# Mutating a minibinder against a TIGR03086 family protein

The target was a TIGR03086 family metal-binding protein from Actinomycetes, or possibly one domain of it.

Target sequence: MVSLVKQNSGGKFVFDLRPACQRMIDVVAGITDGQLAGGTPCDDFTVAGLLAHVDAAAVRLAAVTRGEAAEPQGVSPRELIGHHVRALATAWQEPSAWQGSTDLGLELANEVWGRIALTEMVVHGWDLATATGQPFDVPEPTLRGCLEYLTEFLPKLPAPARSPWGTAVPVSPDAPLLDRVIGMAGRKP

Starting binder sequence: VSEDAAFALIVVDLNPPNTPASIDRKVEAYQAVADWLREKGDPDGEREARRLLERAKRIQERLR

Computed backbone of the complex, before any changes:
Amino acid sequence: MVSLVKQNSGGKFVFDLRPACQRMIDVVAGITDGQLAGGTPCDDFTVAGLLAHVDAAAVRLAAVTRGEAAEPQGVSPRELIGHHVRALATAWQEPSAWQGSTDLGLELANEVWGRIALTEMVVHGWDLATATGQPFDVPEPTLRGCLEYLTEFLPKLPAPARSPWGTAVPVSPDAPLLDRVIGMAGRKP
Amino acid sequence: VSEDAAFALIVVDLNPPNTPASIDRKVEAYQAVADWLREKGDPDGEREARRLLERAKRIQERLR
């Protein structure tokens, strides 16, 4: 059983997606056409494929806050992907976005929807930055949110259902927090 | 559909992608979720997981 922690501590919750989303926007803008066919640390994706996934994730997960299902219209250019990622950050700035549950055919606590969104932006932002030779960092509270998701929420699922992240790669508990997040996400930092 | 079922199915739906390289893993993931939900006694979740599994299998066949 997935036990989801819900907090209503004065109407403000939980994570600020803006730092992860801003880093993703910057990384996406720094990708060149020559890099699109290259591989990424996410073995399922080329750079172009991962951009399309990030775009779909951003559009879909922003729409959750409106109780809506949504998908991108075709293949978005990188500038439009940047706008979709910014809209994701804006949607999750509202404290009410984190409260309650949203049912889009499958009902899930909004806190969990938001933790999925946070982790998608951080880990795939690192994937894209790594694949394209760009720096990647986000604040410690952002990284701790991802680590909590990867260590407390995701492991409750059977192993094949966790396959998007792969098998955790051992990383020292004394390693930089980003390396711990990336290793838990099945990448070698 | 229970919270456990919803979480599992949303995770698998987001990844892996529907490509020749990854669709086998997606089918395996849905199968594992369906079996897991049956073992947990979640028949509504299992039904939904099997519906999504059959959709993924049709995509898998088309990609062959």
């Amino acid at each position: 059983m997935v036990s989801l922690v819900k907090q209503n501590s004065g109407g403000k919750f939980v994570f600020d997606l803006r730092p992860a989303c801003q880093r993703m926007i910057d990384v996406v803008a720094g990708i060149t056409d020559g890099q699109l066919a290259g591989g990424t640390p996410c073995d399922d994706f080329t750079v172009a494929g991962l951009l399309a996934h990030v775009d779909a994730a951003a559009v879909r997960l922003a729409a959750v806050t409106r109780g809506e299902a949504a998908e991108p219209q075709g293949v978005s250019p990188r500038e439009l992907i940047g706008h979709h990622v910014r809209a994701l950050a804006t949607a999750w700035q509202e404290p009410s976005a984190w409260q309650g549950s949203t049912d889009l055919g499958l009902e899930l606590a909004n806190e969990v929807w938001g933790r999925i969104a946070l982790t998608e932006m951080v880990v795939h932002g690192w994937d894209l930055a790594t694949a394209t030779g760009q720096p990647f960092d986000v604040p410690e509270p952002t990284l701790r949110g991802c680590l909590e998701y990867l260590t407390e929420f995701l492991p409750k699922l059977p192993a094949p259902a966790r396959s998007p992240w792969g098998t955790a790669v051992p990383v020292s508990p004394d390693a930089p927090l980003l390396d711990r997040v990336i290793g838990m996400a099945g990448r070698k930092p | 559909v229970s919270e456990d079922a919803a979480f599992a199915l949303i995770v698998v739906d987001l990844n892996p992608p529907n490509t020749p390289a990854s669709i086998d893993r997606k089918v395996e993931a849905y199968q594992a979720v369906a079996d897991w939900l049956r073992e947990k006694g979640d028949p509504d979740g299992e039904r939904e997981a099997r519906r999504l599994l059959e959709r993924a299998k049709r995509i898998q066949e088309r990609l062959r």

Every structure and every effect on binding described here was predicted by computation, not measured.

## Step 1: D4P and A6L

With D4P and A6L in its first helix, the binder ranked far worse than the starting design, which remained the running best. Binder D4 had no stable partner, whereas P4 lay against target K156, and L6 reached target L108 as well as the L106 that alanine had touched. Proline may have disturbed the helix, or leucine may have crowded the interface, but the two effects could not be separated.

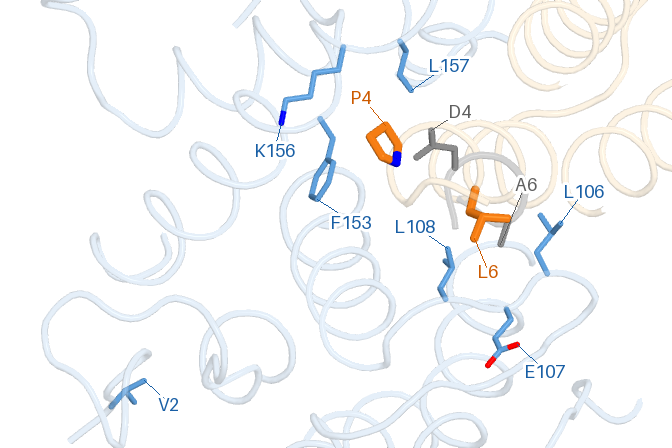
D4P and A6L near target L106, L108 and K156, with old side chains in gray, new ones in orange and target residues in blue. Here and below, any dashes link polar atoms that lie close in one sampled model; a bond that most other predictions lack is treated as absent in the text.

## Step 2: N15A

N15A, at the end of the first helix, greatly reduced predicted binding and was dropped. The asparagine had hydrogen-bonded to target H53 and E120 and rested on P164. With alanine there, the binder could not be placed reliably. This partly polar site probably needed more reach or polarity than a methyl group offered.

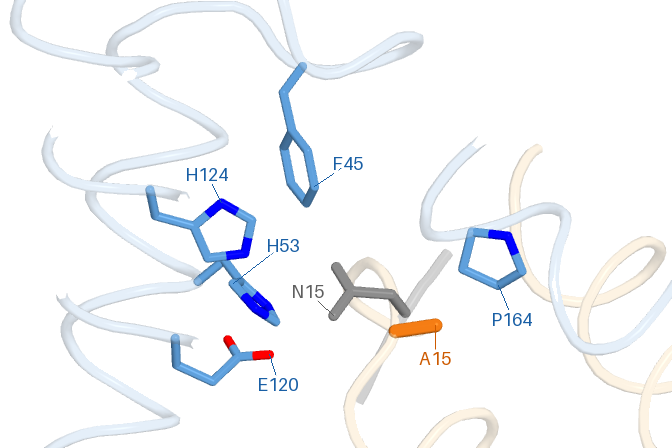
N15A beside target H53, E120 and P164.

## Step 3: F7Y

The modelled interaction became weaker with F7Y in the first helix, so phenylalanine stayed. It had nestled among target L108, V112, I116, Y149, F153, L154 and L157. Tyrosine formed a hydrogen bond to Y149 but lost touch with the leucines, suggesting that a hydroxyl fitted poorly in this hydrophobic pocket even when it found a partner.

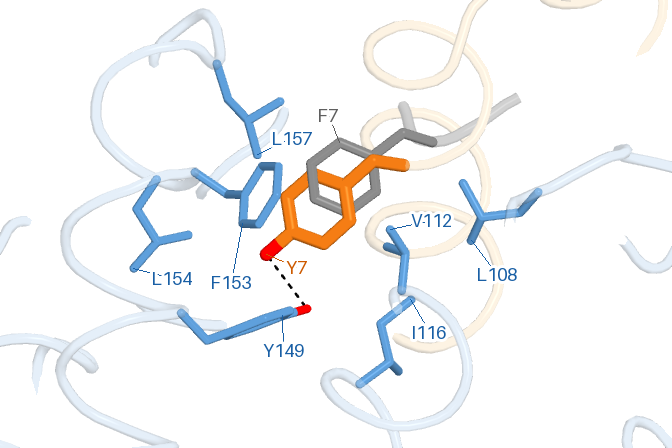
F7Y among target V112, I116, Y149, F153 and L157.

## Step 4: I10M and A32Y

Combining I10M in the first helix with A32Y in the second was expected to reduce affinity sharply, and neither was kept. Binder I10 had sat against target L106, L108 and W113, and binder A32 against target P160. The variant had no dependable bound arrangement. Either the flexible methionine or the much bulkier tyrosine could have spoiled a close fit.

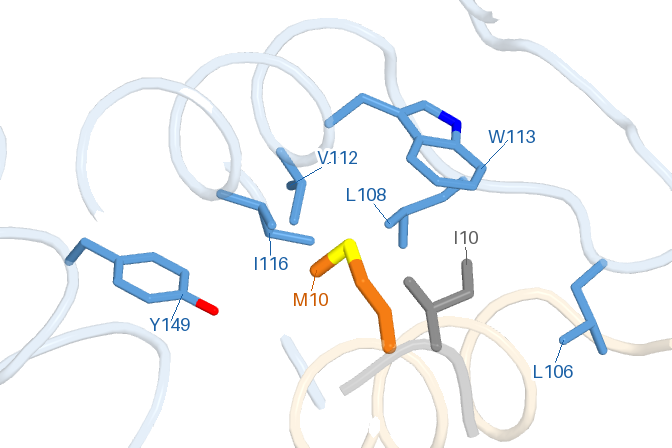
I10M overlaid on the earlier design's pose, near target L106, L108 and W113.

## Step 5: I10A

The first-helix mutation I10A ranked worse and was set aside. Alanine still touched target W113 but fell short of L106 and L108, and binder A6 also lost target L106. The larger, branched isoleucine appeared to be useful for spanning this hydrophobic patch.

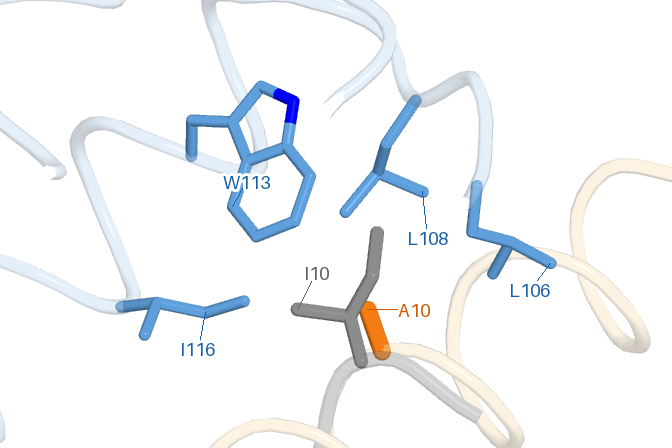
I10A facing target L106, L108 and W113.

## Step 6: D4V

D4V, early in the first helix, left predicted binding essentially unchanged, and the running best stood. Neither aspartate nor valine made a lasting contact with the target, which may explain why exchanging a charge for a hydrophobic group mattered so little.

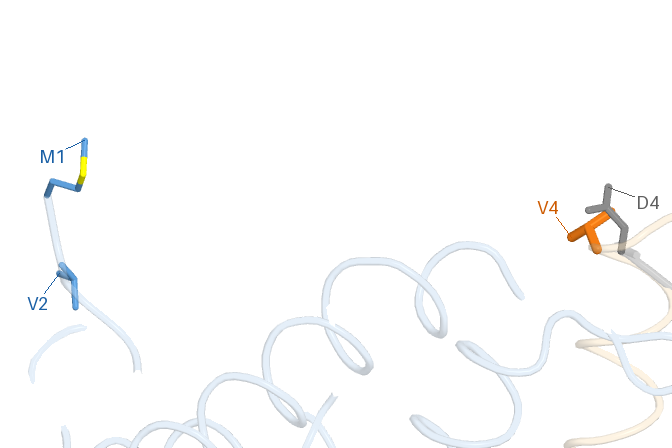
D4V with target M1 and V2.

## Step 7: E3Y

The design carrying E3Y, near the start of the first helix, was expected to be a much weaker binder and was discarded. Glutamate had only grazed target E107, L108 and A109, yet with tyrosine the binder's position became uncertain. Such faint contacts did not explain so large a loss.

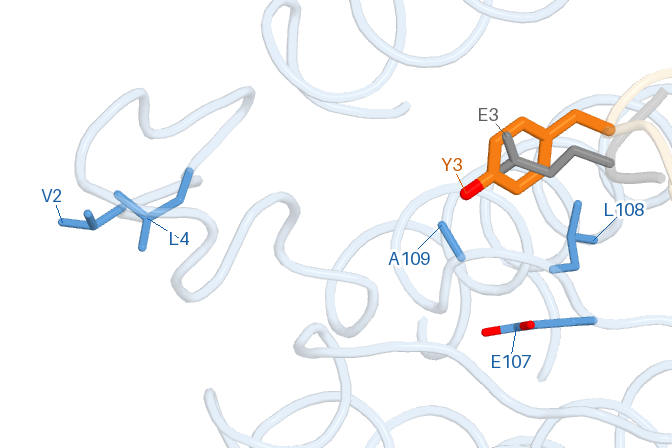
E3Y beside target E107, L108 and A109.

## Step 8: E3V and E48L

Predicted binding was reduced by E3V in the first helix together with E48L in the third, so both glutamates stayed. Each had only brushed the target, whereas V3 met target F153 and L48 met target L106. However, binder F7 lost target L108 and V112, and binder A6 lost target L106. The new hydrophobic contacts at the edges may have come at the expense of the central fit.

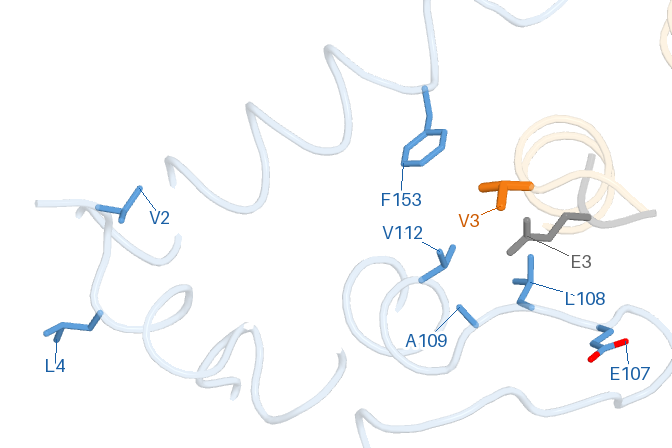
E3V near target E107, L108, A109 and F153.

## Step 9: N15Q

N15Q, at the end of the first helix, improved predicted binding and gave a new running best. Glutamine rested against target S163, giving up asparagine's hydrogen bonds to H53 and E120 and its contact with P164. Elsewhere, binder P16 gained target F45 and binder E28 gained target P160. The original hydrogen bonds were therefore dispensable in the model. Taken with N15A, this suggested that the site favored a sizeable polar side chain without demanding particular partners.

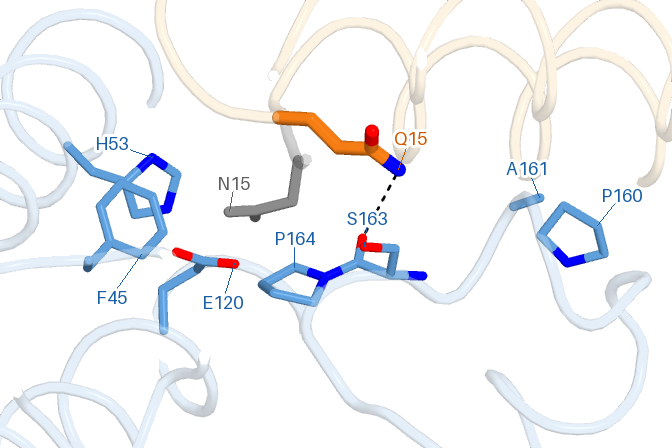
N15Q among target H53, E120, S163 and P164.

## Step 10: V11M and P16K

Adding V11M in the first helix and P16K in the following loop strengthened the modelled interaction, and both were carried forward with Q15. Methionine kept valine's contact with target L157 and extended to I116. Lysine exchanged proline's contact with target F45 for hydrogen bonds to the backbone of P160 and S163, while binder Q15 gained a hydrogen bond to target E120. Fuller hydrophobic packing and new polar anchoring were both plausible causes, but neither mutation was tested alone.

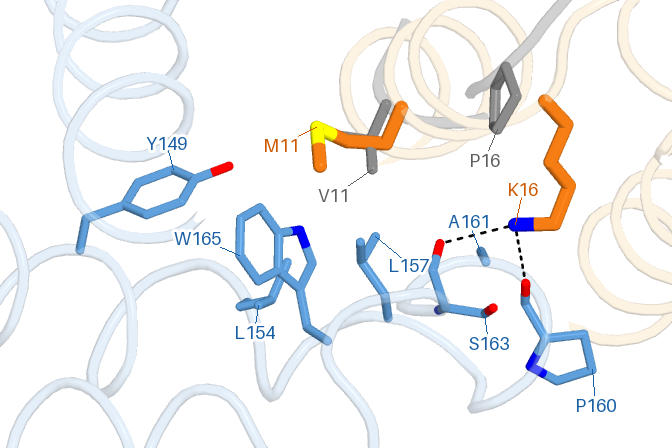
V11M and P16K with target L157, P160 and S163.

## Step 11: W36R

W36R in the second helix was expected to enhance affinity, and it joined the running best. Like tryptophan, arginine lay against target P158, but it also hydrogen-bonded to the backbone of K156. Binder D4 gained a salt bridge to that same lysine, and binder E28 and A29 picked up target P160 and A161, respectively. Arginine probably suited this spot because its hydrocarbon stem could cover the proline while its tip donated a hydrogen bond.

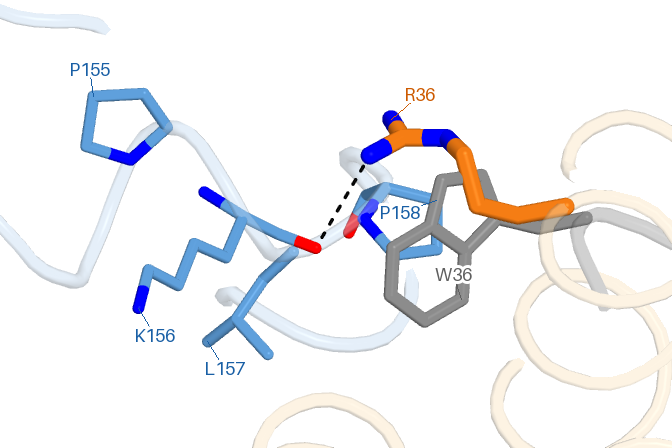
W36R beside target K156, L157 and P158.

## Step 12: A8M

With A8M in the first helix, the design ranked about level with the running best, which was retained. Methionine turned a glancing contact with target L157 into a full one. Meanwhile, target P160 lost its backbone hydrogen bond from binder K16 and its contact with binder A29, so gains and losses may have cancelled.

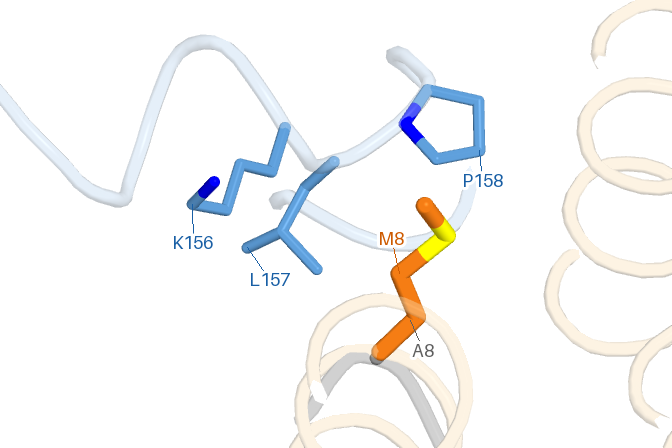
A8M next to target K156, L157 and P158.

## Step 13: L9Y and R25K

The modelled interaction grew far weaker with L9Y in the first helix and R25K in the second, and both were rejected. Binder L9 had leaned on target L106, while tyrosine found no consistent partner. Binder R25 had formed a salt bridge with target D44, while lysine merely skimmed target P164 despite keeping the charge. The binder also shifted, separating its F7 from target I116 and breaking the salt bridge between its D4 and target K156. Either mutation could have caused the movement.

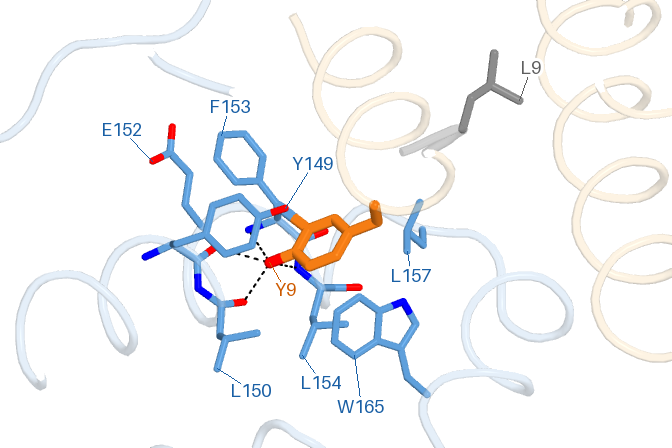
L9Y with the old binder overlaid on the new pose, showing target Y149, F153, L157 and W165.

## Step 14: A6N and A29V

A6N in the first helix, paired with A29V in the second, ranked far worse, and both alanines stayed. Binder A6 had lightly touched target L106, E107 and L108, and binder A29 had fitted against target P160 and A161. No trustworthy complex emerged for the variant. One or both positions may have had too little room for a larger side chain.

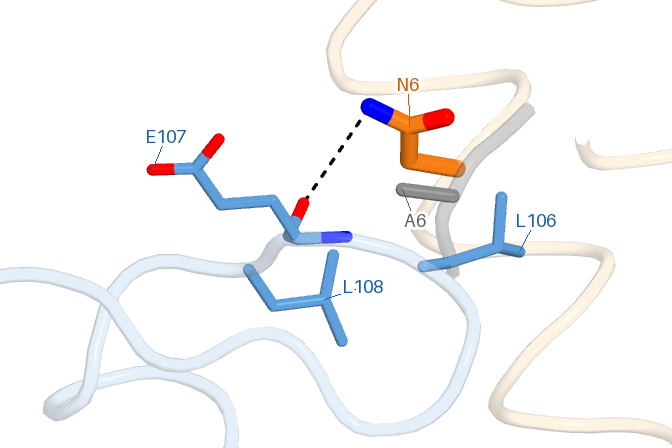
A6N beside target L106, E107 and L108.

## Step 15: D13L

Predicted binding fell steeply with D13L in the first helix, leaving the running best in place. Aspartate had held target R60 through a salt bridge and a backbone hydrogen bond, whereas the leucine variant had no well-defined placement. Leucine could not complement the arginine's positive charge, a likely reason for the loss.

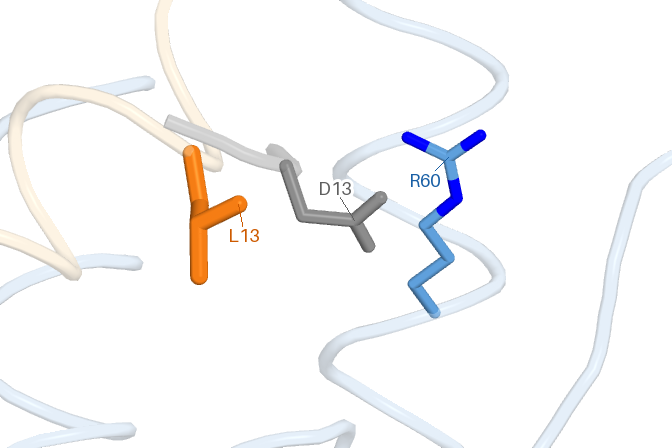
D13L opposite target R60.

## Step 16: I10L and D13Q

Together, the first-helix mutations I10L and D13Q were expected to give a far weaker binder, and neither was adopted. Binder I10 had covered target L106, L108 and W113, and binder D13 had paired with target R60. How the variant sat on the target was unresolved. Loss of the negative charge would fit the result for D13L, although leucine's different branching may also have contributed.

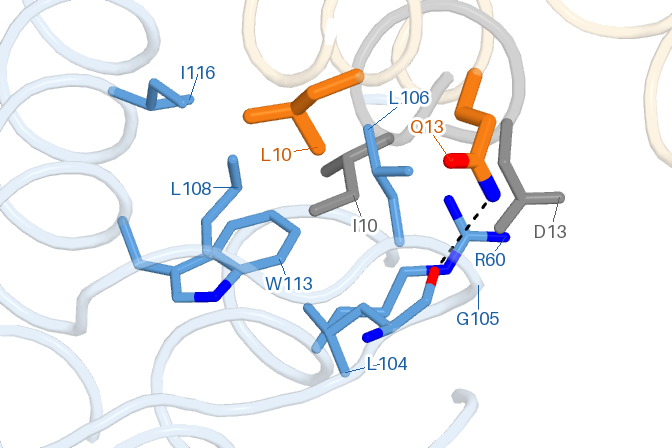
I10L and D13Q with target R60, L106, L108 and W113.

## The final design and the target's preferences

The best design overall carried N15Q, V11M, P16K and W36R. It ranked far better than the start, and its interface was predicted with confidence.

Final binder sequence: VSEDAAFALIMVDLQKPNTPASIDRKVEAYQAVADRLREKGDPDGEREARRLLERAKRIQERLR

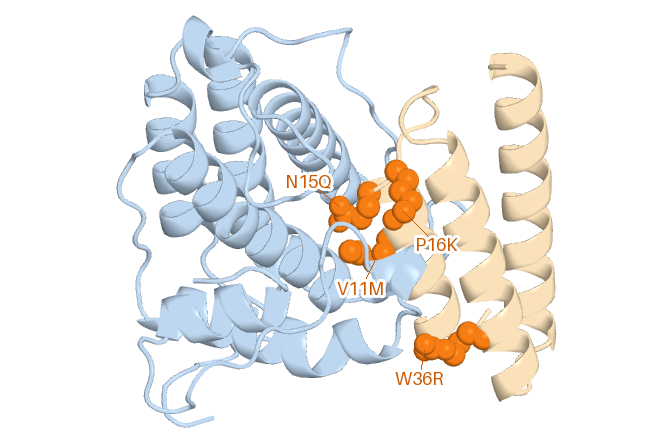
The whole final complex, with the target in pale blue, the binder in pale orange and the side chains changed by V11M, N15Q, P16K and W36R as orange spheres.

The predictions favored a hydrophobic face on the binder's first helix. This meant phenylalanine at position 7 for the target pocket around V112, I116, Y149 and F153, and isoleucine at 10 for target L106, L108 and W113. Binder L9 and M11 extended that face to target L106 and L157, though neither position was tested alone.

Around this core, the predictions favored polar side chains able to reach a partner: aspartate at 13 for target R60, glutamine at 15 near target E120 and P164, and arginine at 36 for the backbone of target K156. Binder K16, bonded to the backbone of target P160 and S163, and binder R25, paired with target D44, had support only from combined mutations. So did the small alanines at binder position 6, beside target L106, and at 29 and 32, against target P160.

In the models, the binder changes to avoid were adding a hydroxyl at 7, trimming 10 or 15 to alanine, removing the charge at 13 and placing tyrosine at 3. Extra hydrophobic contact at the margins brought no predicted benefit when existing contacts were lost along the way.